User: What surface does this minibinder cover on its target, a GCN5-related N-acetyltransferase from Thermanaerovibrio?

Target: MIIADIRPCQAGHVPELERIDSLCGSPAWGRGPFLHHVASDAGGMVLGAFLKGELRGFLAWEMRGEEAWILRLGVHPEFRRLGLASQLICALEVLALSQGCARLCLHVRSWNHPARALYLSMGFRSMGVQEGYYSDGEAGELMTASLPLEVLEDL

Starting binder: MSRRRRRERRRLRREARRIVEEIAREYGDDPEKLLRARVGLRMIERSDDLEEIRAVFRVILELR

Structure prediction before any mutation:
Amino acid sequence: MIIADIRPCQAGHVPELERIDSLCGSPAWGRGPFLHHVASDAGGMVLGAFLKGELRGFLAWEMRGEEAWILRLGVHPEFRRLGLASQLICALEVLALSQGCARLCLHVRSWNHPARALYLSMGFRSMGVQEGYYSDGEAGELMTASLPLEVLEDL
Amino acid sequence: MSRRRRRERRRLRREARRIVEEIAREYGDDPEKLLRARVGLRMIERSDDLEEIRAVFRVILELR
Repeated sequence: MIIADIRPCQAGHVPELERIDSLCGSPAWGRGPFLHHVASDAGGMVLGAFLKGELRGFLAWEMRGEEAWILRLGVHPEFRRLGLASQLICALEVLALSQGCARLCLHVRSWNHPARALYLSMGFRSMGVQEGYYSDGEAGELMTASLPLEVLEDL
Repeated sequence: MSRRRRRERRRLRREARRIVEEIAREYGDDPEKLLRARVGLRMIERSDDLEEIRAVFRVILELR
């Protein structure tokens, strides 16, 4: 594991957010949503993982009542399997708990086995598959985790 | 020794909690520093790897 600097992204990071997102295999989110979420100051709605000052991963989220929804999570392919995604999720846990959220929520494409495995390892569980969830017509699997996230037993 | 490593992990977790609470009191209006400290603590709490815990602990110390 490599330890990243996790902090909110700003508008100046949007070009690199789009670049990382375009490398992640899902249809691109686009500039507009990134601009919208970096402009929201309520709790750092786009978290960045920085290595030596360079953005290498991100997590976009929003609060919906007592739920914190992960809308997008991307890690630059050359920096995967270094623990960046789990660090971003832990940072969201910290922020979401501080704002009174009871759970984390997301949808994941059913074919995205690496992301699904990560979420399962962090205590997310499947709540079912929603046909036609994504704008391209693909199914999305709803996954949730209670906060605080569960830790390994015998720790 | 597995028992020794488990004891050391628990010790480092306790010390990390104490230090992060101190950071929160002293730097309460520096939200980025506080976020880094709290994320570090969560990483320590979720890890069973002593070397990983030690590495994160050093990062928390440097935030003071």

Model: It covers a largely nonpolar helical face, including target Cys90, Ala91, Val94 and Leu95, flanked by the target's N-terminal segment and C-terminal tail. The binder's second helix lies across this face, and its third meets target Met1 and Ile3. All structures and outcomes here are computed predictions, not measurements.

User: Each round is compared with the incumbent, the best design so far. What does the binder substitution p.Arg36Val do?

Model: It ranks lower. In the binder's second helix, Arg36 rests against target Asp5 and forms a salt bridge with it. Valine, short and uncharged, only grazes Asp5 and Ile6. New contacts elsewhere apparently fail to compensate.

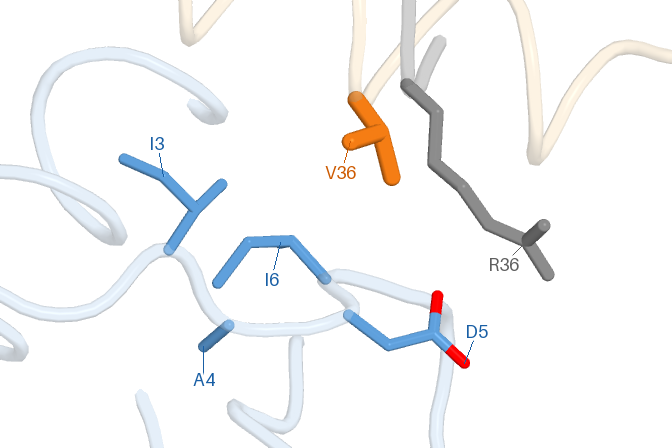
The p.Arg36Val site beside target Asp5 and Ile6, with the old side chain gray, the new one orange and target residues blue. The close-ups each come from a single predicted structure, whose polar contacts are dashed; the discussion ignores those that don't recur across predictions.

User: What about a larger side chain, p.Arg36Phe?

Model: This also ranks lower. The ring lies against target Ile3 and Asp5, but cannot pair with the aspartate's charge. The lost salt bridge may matter, or a rigid ring may fit less well than a flexible chain.

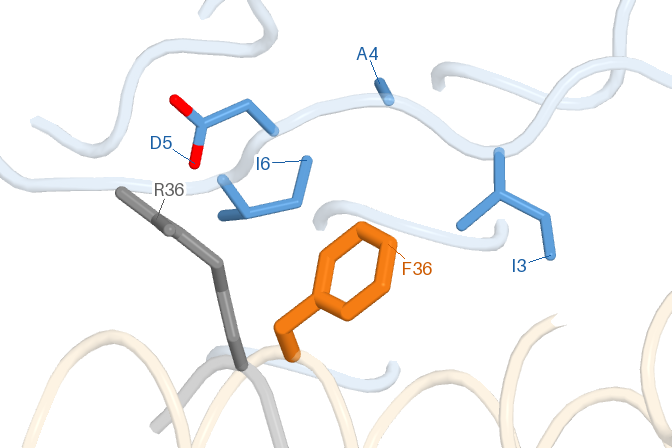
The p.Arg36Phe site with target Ile3, Asp5 and Ile6.

User: And p.Arg6Asn, in the first helix?

Model: The ranking is essentially unchanged. Either side chain merely brushes target Asp154, suggesting that this position contributes little. The starting design remains the incumbent.

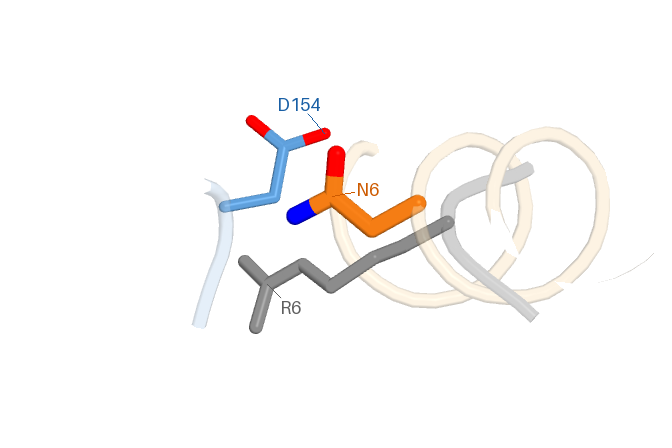
The p.Arg6Asn site with target Asp154.

User: How does p.Glu32Arg/p.Arg36Glu/p.Met43Leu/p.Glu52Leu fare?

Model: It ranks far lower, with no reliable placement on the target. Originally, binder Glu32 meets target Arg7, Arg36 pairs with Asp5, and Met43 and Glu52 both touch Met1. The charge reversals could set like charges together at Arg7 and Asp5, but no single substitution can be blamed.

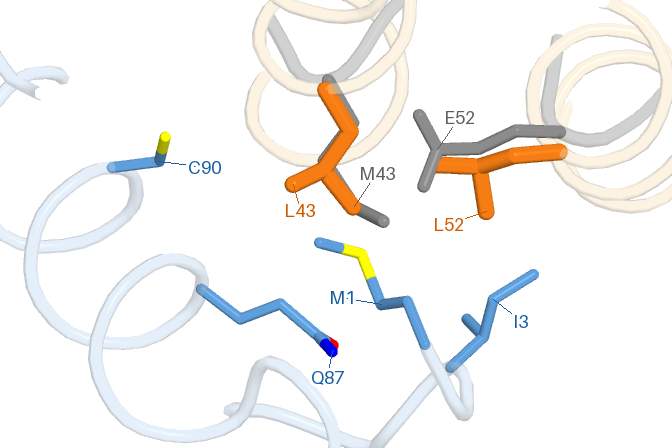
The p.Met43Leu/p.Glu52Leu sites with target Met1, Ile3, Gln87 and Cys90.

User: What happens with p.Arg6Glu/p.Arg36His/p.Glu52Asp/p.Val56Glu?

Model: The variant ranks much lower. Binder Glu6 and His36 make no lasting contact, so the salt bridge to target Asp5 is gone. Asp52 still touches target Met1, and Glu56 still touches Ile3. Placing a charge against that nonpolar isoleucine may be costly, though it isn't tested alone.

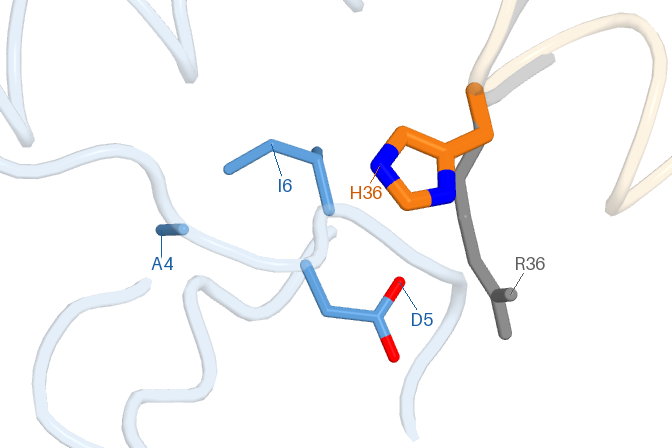
The p.Arg36His site with target Ala4, Asp5 and Ile6.

User: And p.Val39Ala/p.Met43Ala/p.Glu45Leu/p.Asp48Asn?

Model: Far lower, and the binder's position becomes uncertain. In the incumbent, Val39 sits on target Ala91 and Met43 on Met1 and Gln87, while Glu45 and Asp48 skim the target's tail. The alanines plausibly hollow out the central packing, but the effects cannot be separated.

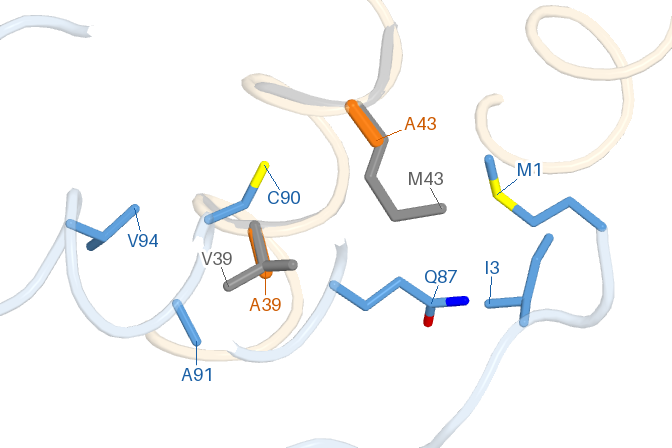
The p.Val39Ala/p.Met43Ala sites, laid onto the earlier design's pose, with target Met1, Gln87 and Ala91.

User: What does p.Arg46Gln do by itself?

Model: It ranks much lower. Binder Arg46 hydrogen-bonds to the backbone of target Glu150 and leans on Val151, whereas the shorter glutamine just grazes Met122. Binder Arg36 also loses its packing on target Asp5. Arginine's reach and hydrogen-bond donors seem important for holding the tail.

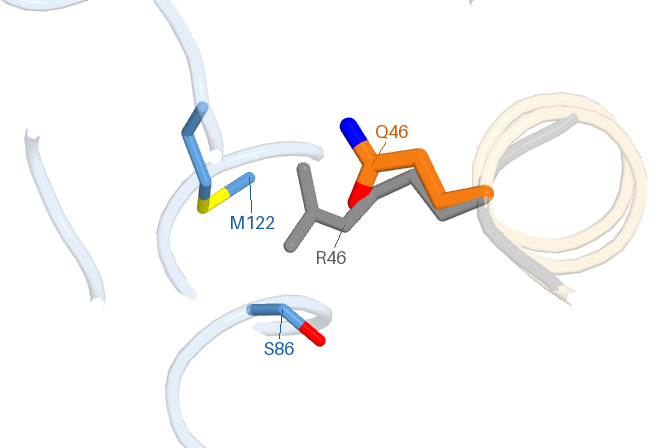
The p.Arg46Gln site, with the old binder laid onto the new pose, near target Ser86 and Met122.

User: How about p.Val39Thr?

Model: This ranks far higher and becomes the incumbent. Binder Thr39 keeps valine's contact with target Ala91 and adds Cys90, which binder Met43 now touches too. Arg36 stops packing on target Asp5 but keeps the salt bridge. Threonine resembles valine with a hydroxyl replacing a methyl, and may let the helix seat more snugly. No hydrogen bond from it to the target appears, so the contacts only partly explain so large a gain.

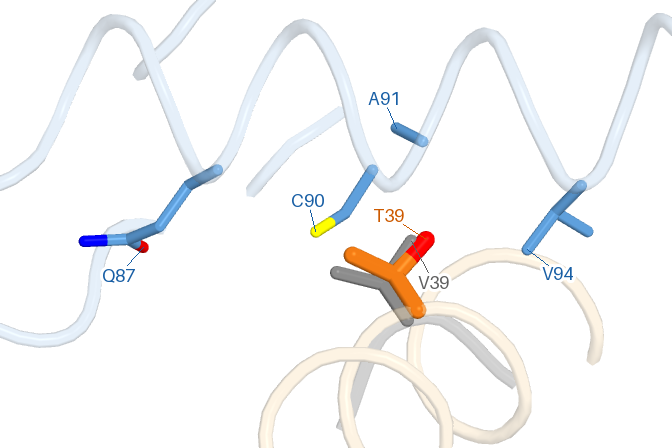
The p.Val39Thr site with target Gln87, Cys90, Ala91 and Val94.

User: What comes of p.Asp29Val/p.Arg38Tyr/p.Thr39Ala/p.Glu45Ser?

Model: It ranks far below the incumbent, without a dependable binding position. Binder Asp29 and Glu45 have little contact to lose, but Arg38 rests on target Val94, and Thr39 on Cys90 and Ala91. Disturbing those central positions is a plausible, unproven cause.

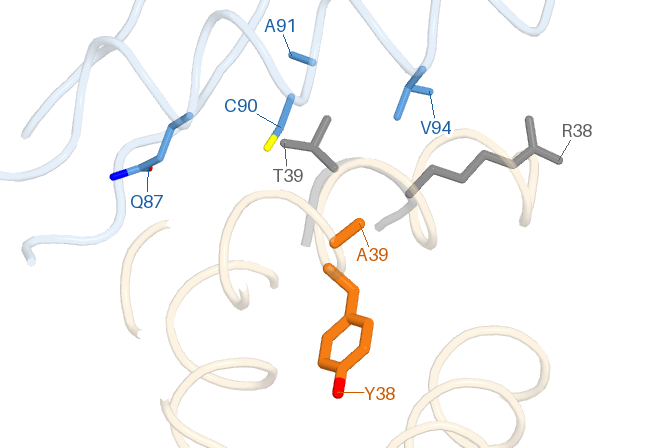
The p.Arg38Tyr/p.Thr39Ala sites, laid onto the earlier design's pose, with target Cys90, Ala91 and Val94.

User: And p.Val56Leu, in the third helix?

Model: It ranks about level. Leucine keeps valine's contact with target Ile3 and also reaches Met1. Either nonpolar side chain seems adequate, and the incumbent keeps Val56.

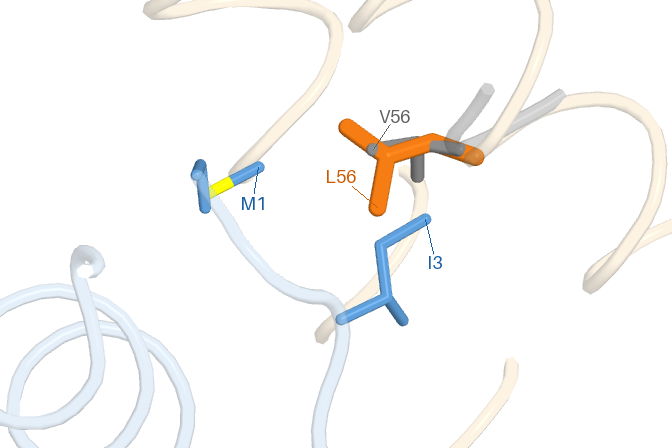
The p.Val56Leu site with target Met1 and Ile3.

User: How does p.Arg9Lys/p.Arg10Gln/p.Arg36Tyr/p.Thr39Ile do?

Model: Much lower, with no trustworthy docked arrangement. In the incumbent, Arg9 and Arg10 only skim the target's tail. Tyr36 cannot form the salt bridge to target Asp5, and Ile39 may crowd Cys90 and Ala91, but their separate costs are unknown.

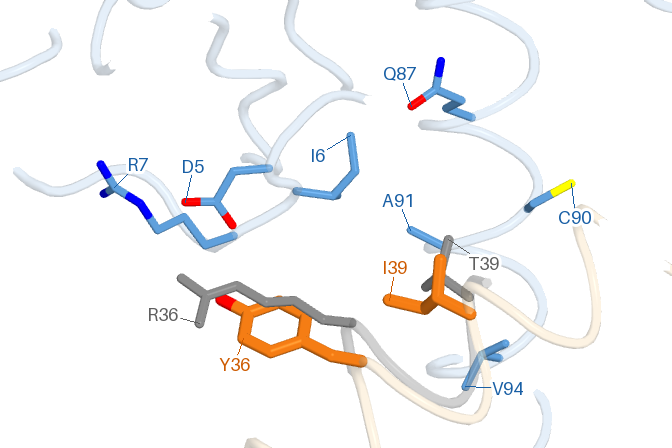
The p.Arg36Tyr/p.Thr39Ile sites with target Asp5, Arg7, Cys90 and Ala91.

User: What about p.Arg9Gln/p.Glu45Ala/p.Arg46Ser/p.Asp48Leu?

Model: This too ranks far lower, and its placement is unresolved. Of the replaced residues, only Arg46 is well engaged, touching target Met122 and bonding to the Glu150 backbone. Serine is probably too short for that, consistent with the glutamine result, although the other substitutions may contribute.

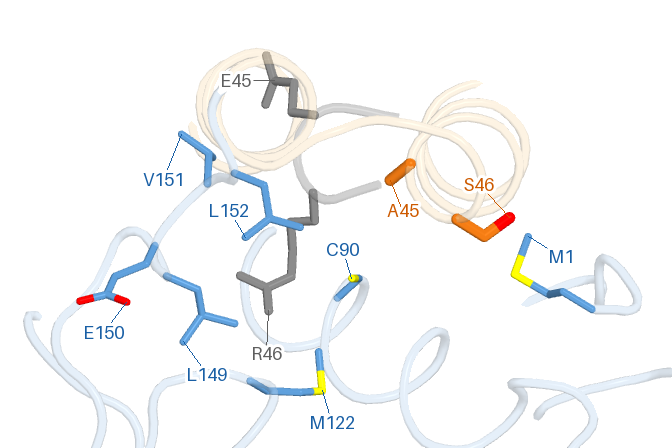
The p.Glu45Ala/p.Arg46Ser sites, laid onto the earlier design's pose, with target Met122, Glu150 and Val151.

User: And p.Arg46Tyr alone?

Model: It ranks much lower. Tyrosine lies against target Cys90, Met122, Leu149 and Val151, but the hydrogen bond to the Glu150 backbone disappears. Broader packing apparently cannot replace arginine's polar contact.

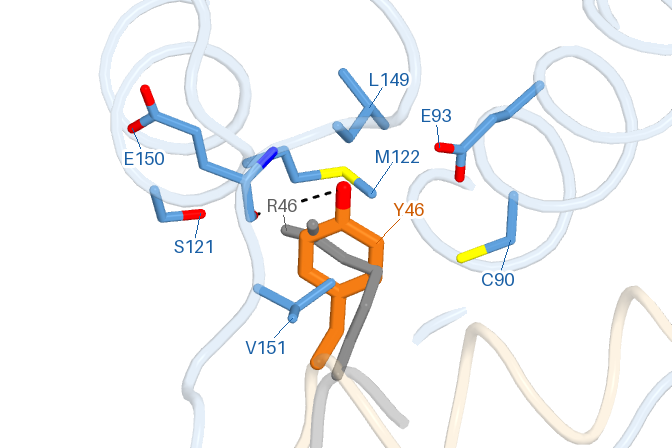
The p.Arg46Tyr site with target Cys90, Met122, Leu149, Glu150 and Val151.

User: What does p.Glu45Leu do alone?

Model: It ranks higher and is carried forward. Binder Glu45 only brushes target Val151 and Leu152. Leucine settles against Val151, and its backbone hydrogen-bonds to that of Leu152. A nonpolar side chain probably suits this greasy stretch of an otherwise acidic tail. The same substitution appears in a much lower-ranking combination earlier, showing how companions can hide a useful change.

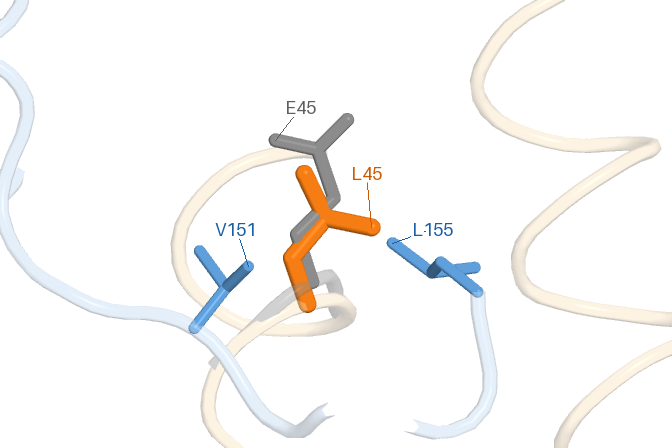
The p.Glu45Leu site with target Val151 and Leu155.

User: And p.Arg36Met/p.Gly40Leu/p.Met43Val/p.Glu52Asp?

Model: The combination ranks higher, making it the new incumbent. Binder Met36 trades the salt bridge for packing on target Asp5 and Ile6, and removes a positive charge near Arg7. Leu40 lightly touches target Ile3, where glycine has no steady contact. Val43 keeps methionine's contacts with target Met1, Gln87 and Cys90. Asp52 adds a hydrogen bond to the target's Met1 backbone, and binder Arg46 gains packing on Val151. No substitution earns the credit alone, but the Asp5 salt bridge is evidently dispensable in this setting.

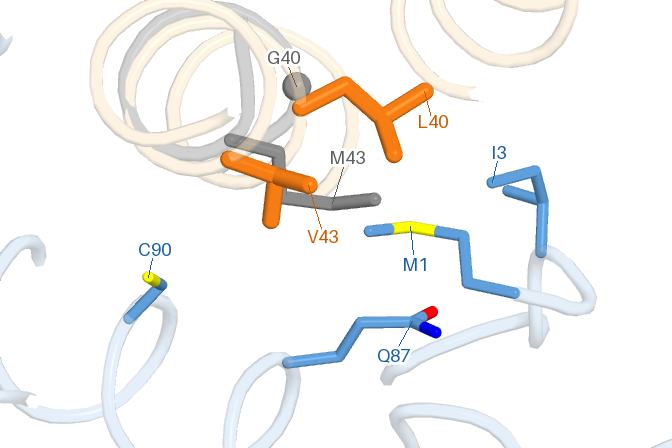
The p.Gly40Leu/p.Met43Val sites with target Met1, Ile3, Gln87 and Cys90.

User: How does p.Arg10Lys/p.Leu40Val/p.Arg46Val/p.Asp48Lys fare?

Model: It ranks lower. Binder Val46 loses arginine's hydrogen bonds to the backbones of target Ser121, Met122 and Glu150, and Lys10 lets go of Asp154 and Leu155. Positions 40 and 48 keep similar contacts. Elsewhere, binder Leu45 loses its backbone bond to target Leu152, and Leu35 its contact with Ala91. Earlier rounds make position 46 the likeliest cause, without proving it.

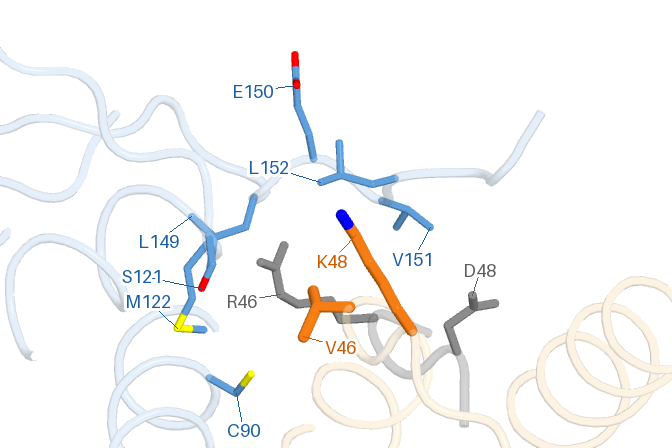
The p.Arg46Val/p.Asp48Lys sites with target Ser121, Met122, Glu150 and Leu152.

User: What about p.Leu35Arg?

Model: That ranks below the incumbent. Binder Leu35 covers target Ala91, Val94 and Leu95, while arginine retains only Leu95, and neighboring Met36 loses target Ile6. A charged group seems poorly suited to this nonpolar patch.

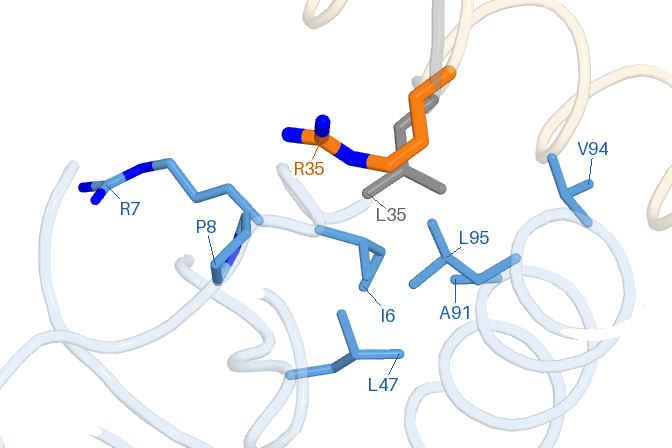
The p.Leu35Arg site with target Ile6, Ala91, Val94 and Leu95.

User: Which design is best overall?

Model: It is the one carrying p.Arg36Met/p.Val39Thr/p.Gly40Leu/p.Met43Val/p.Glu45Leu/p.Glu52Asp. It ranks far higher than the start, and its interface is predicted with confidence.

Final binder: MSRRRRRERRRLRREARRIVEEIAREYGDDPEKLLMARTLLRVILRSDDLEDIRAVFRVILELR

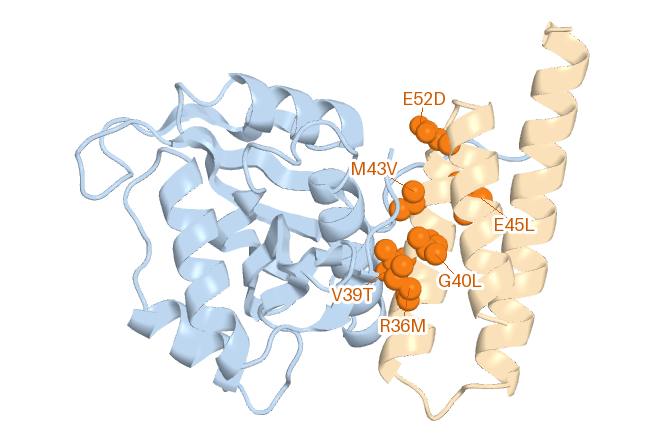
The whole final complex, with the target pale blue, the binder pale orange and side chains that differ from the start as orange spheres.

User: So what does this target want from a binder?

Model: The predictions favor a helix fitted closely to the target's nonpolar face. That means leucine at binder position 35 over target Ala91, Val94 and Leu95, and a compact threonine at 39 against Cys90 and Ala91. Binder Arg38 rests on target Val94, while Arg42 pairs with Glu93 and bonds to the Leu149 backbone, though neither is tested alone.

At the target's tail, they favor a nonpolar leucine at binder position 45 against Val151, and arginine at 46 to reach the backbones of Ser121, Met122 and Glu150. Binder Arg10 and Arg17 add contacts with the tail's acidic end.

At the target's N-terminal segment, binder Met36, Leu40, Val43 and Asp52 are favored as a set. Valine or leucine serves at binder position 56, alongside Val59, against target Ile3.

The predictions argue against replacing binder Arg46, putting arginine at 35, or using valine or phenylalanine alone at 36. Alanine or isoleucine at 39 and charge reversals facing target Asp5 and Arg7 also look unfavorable, although that evidence comes only from combinations.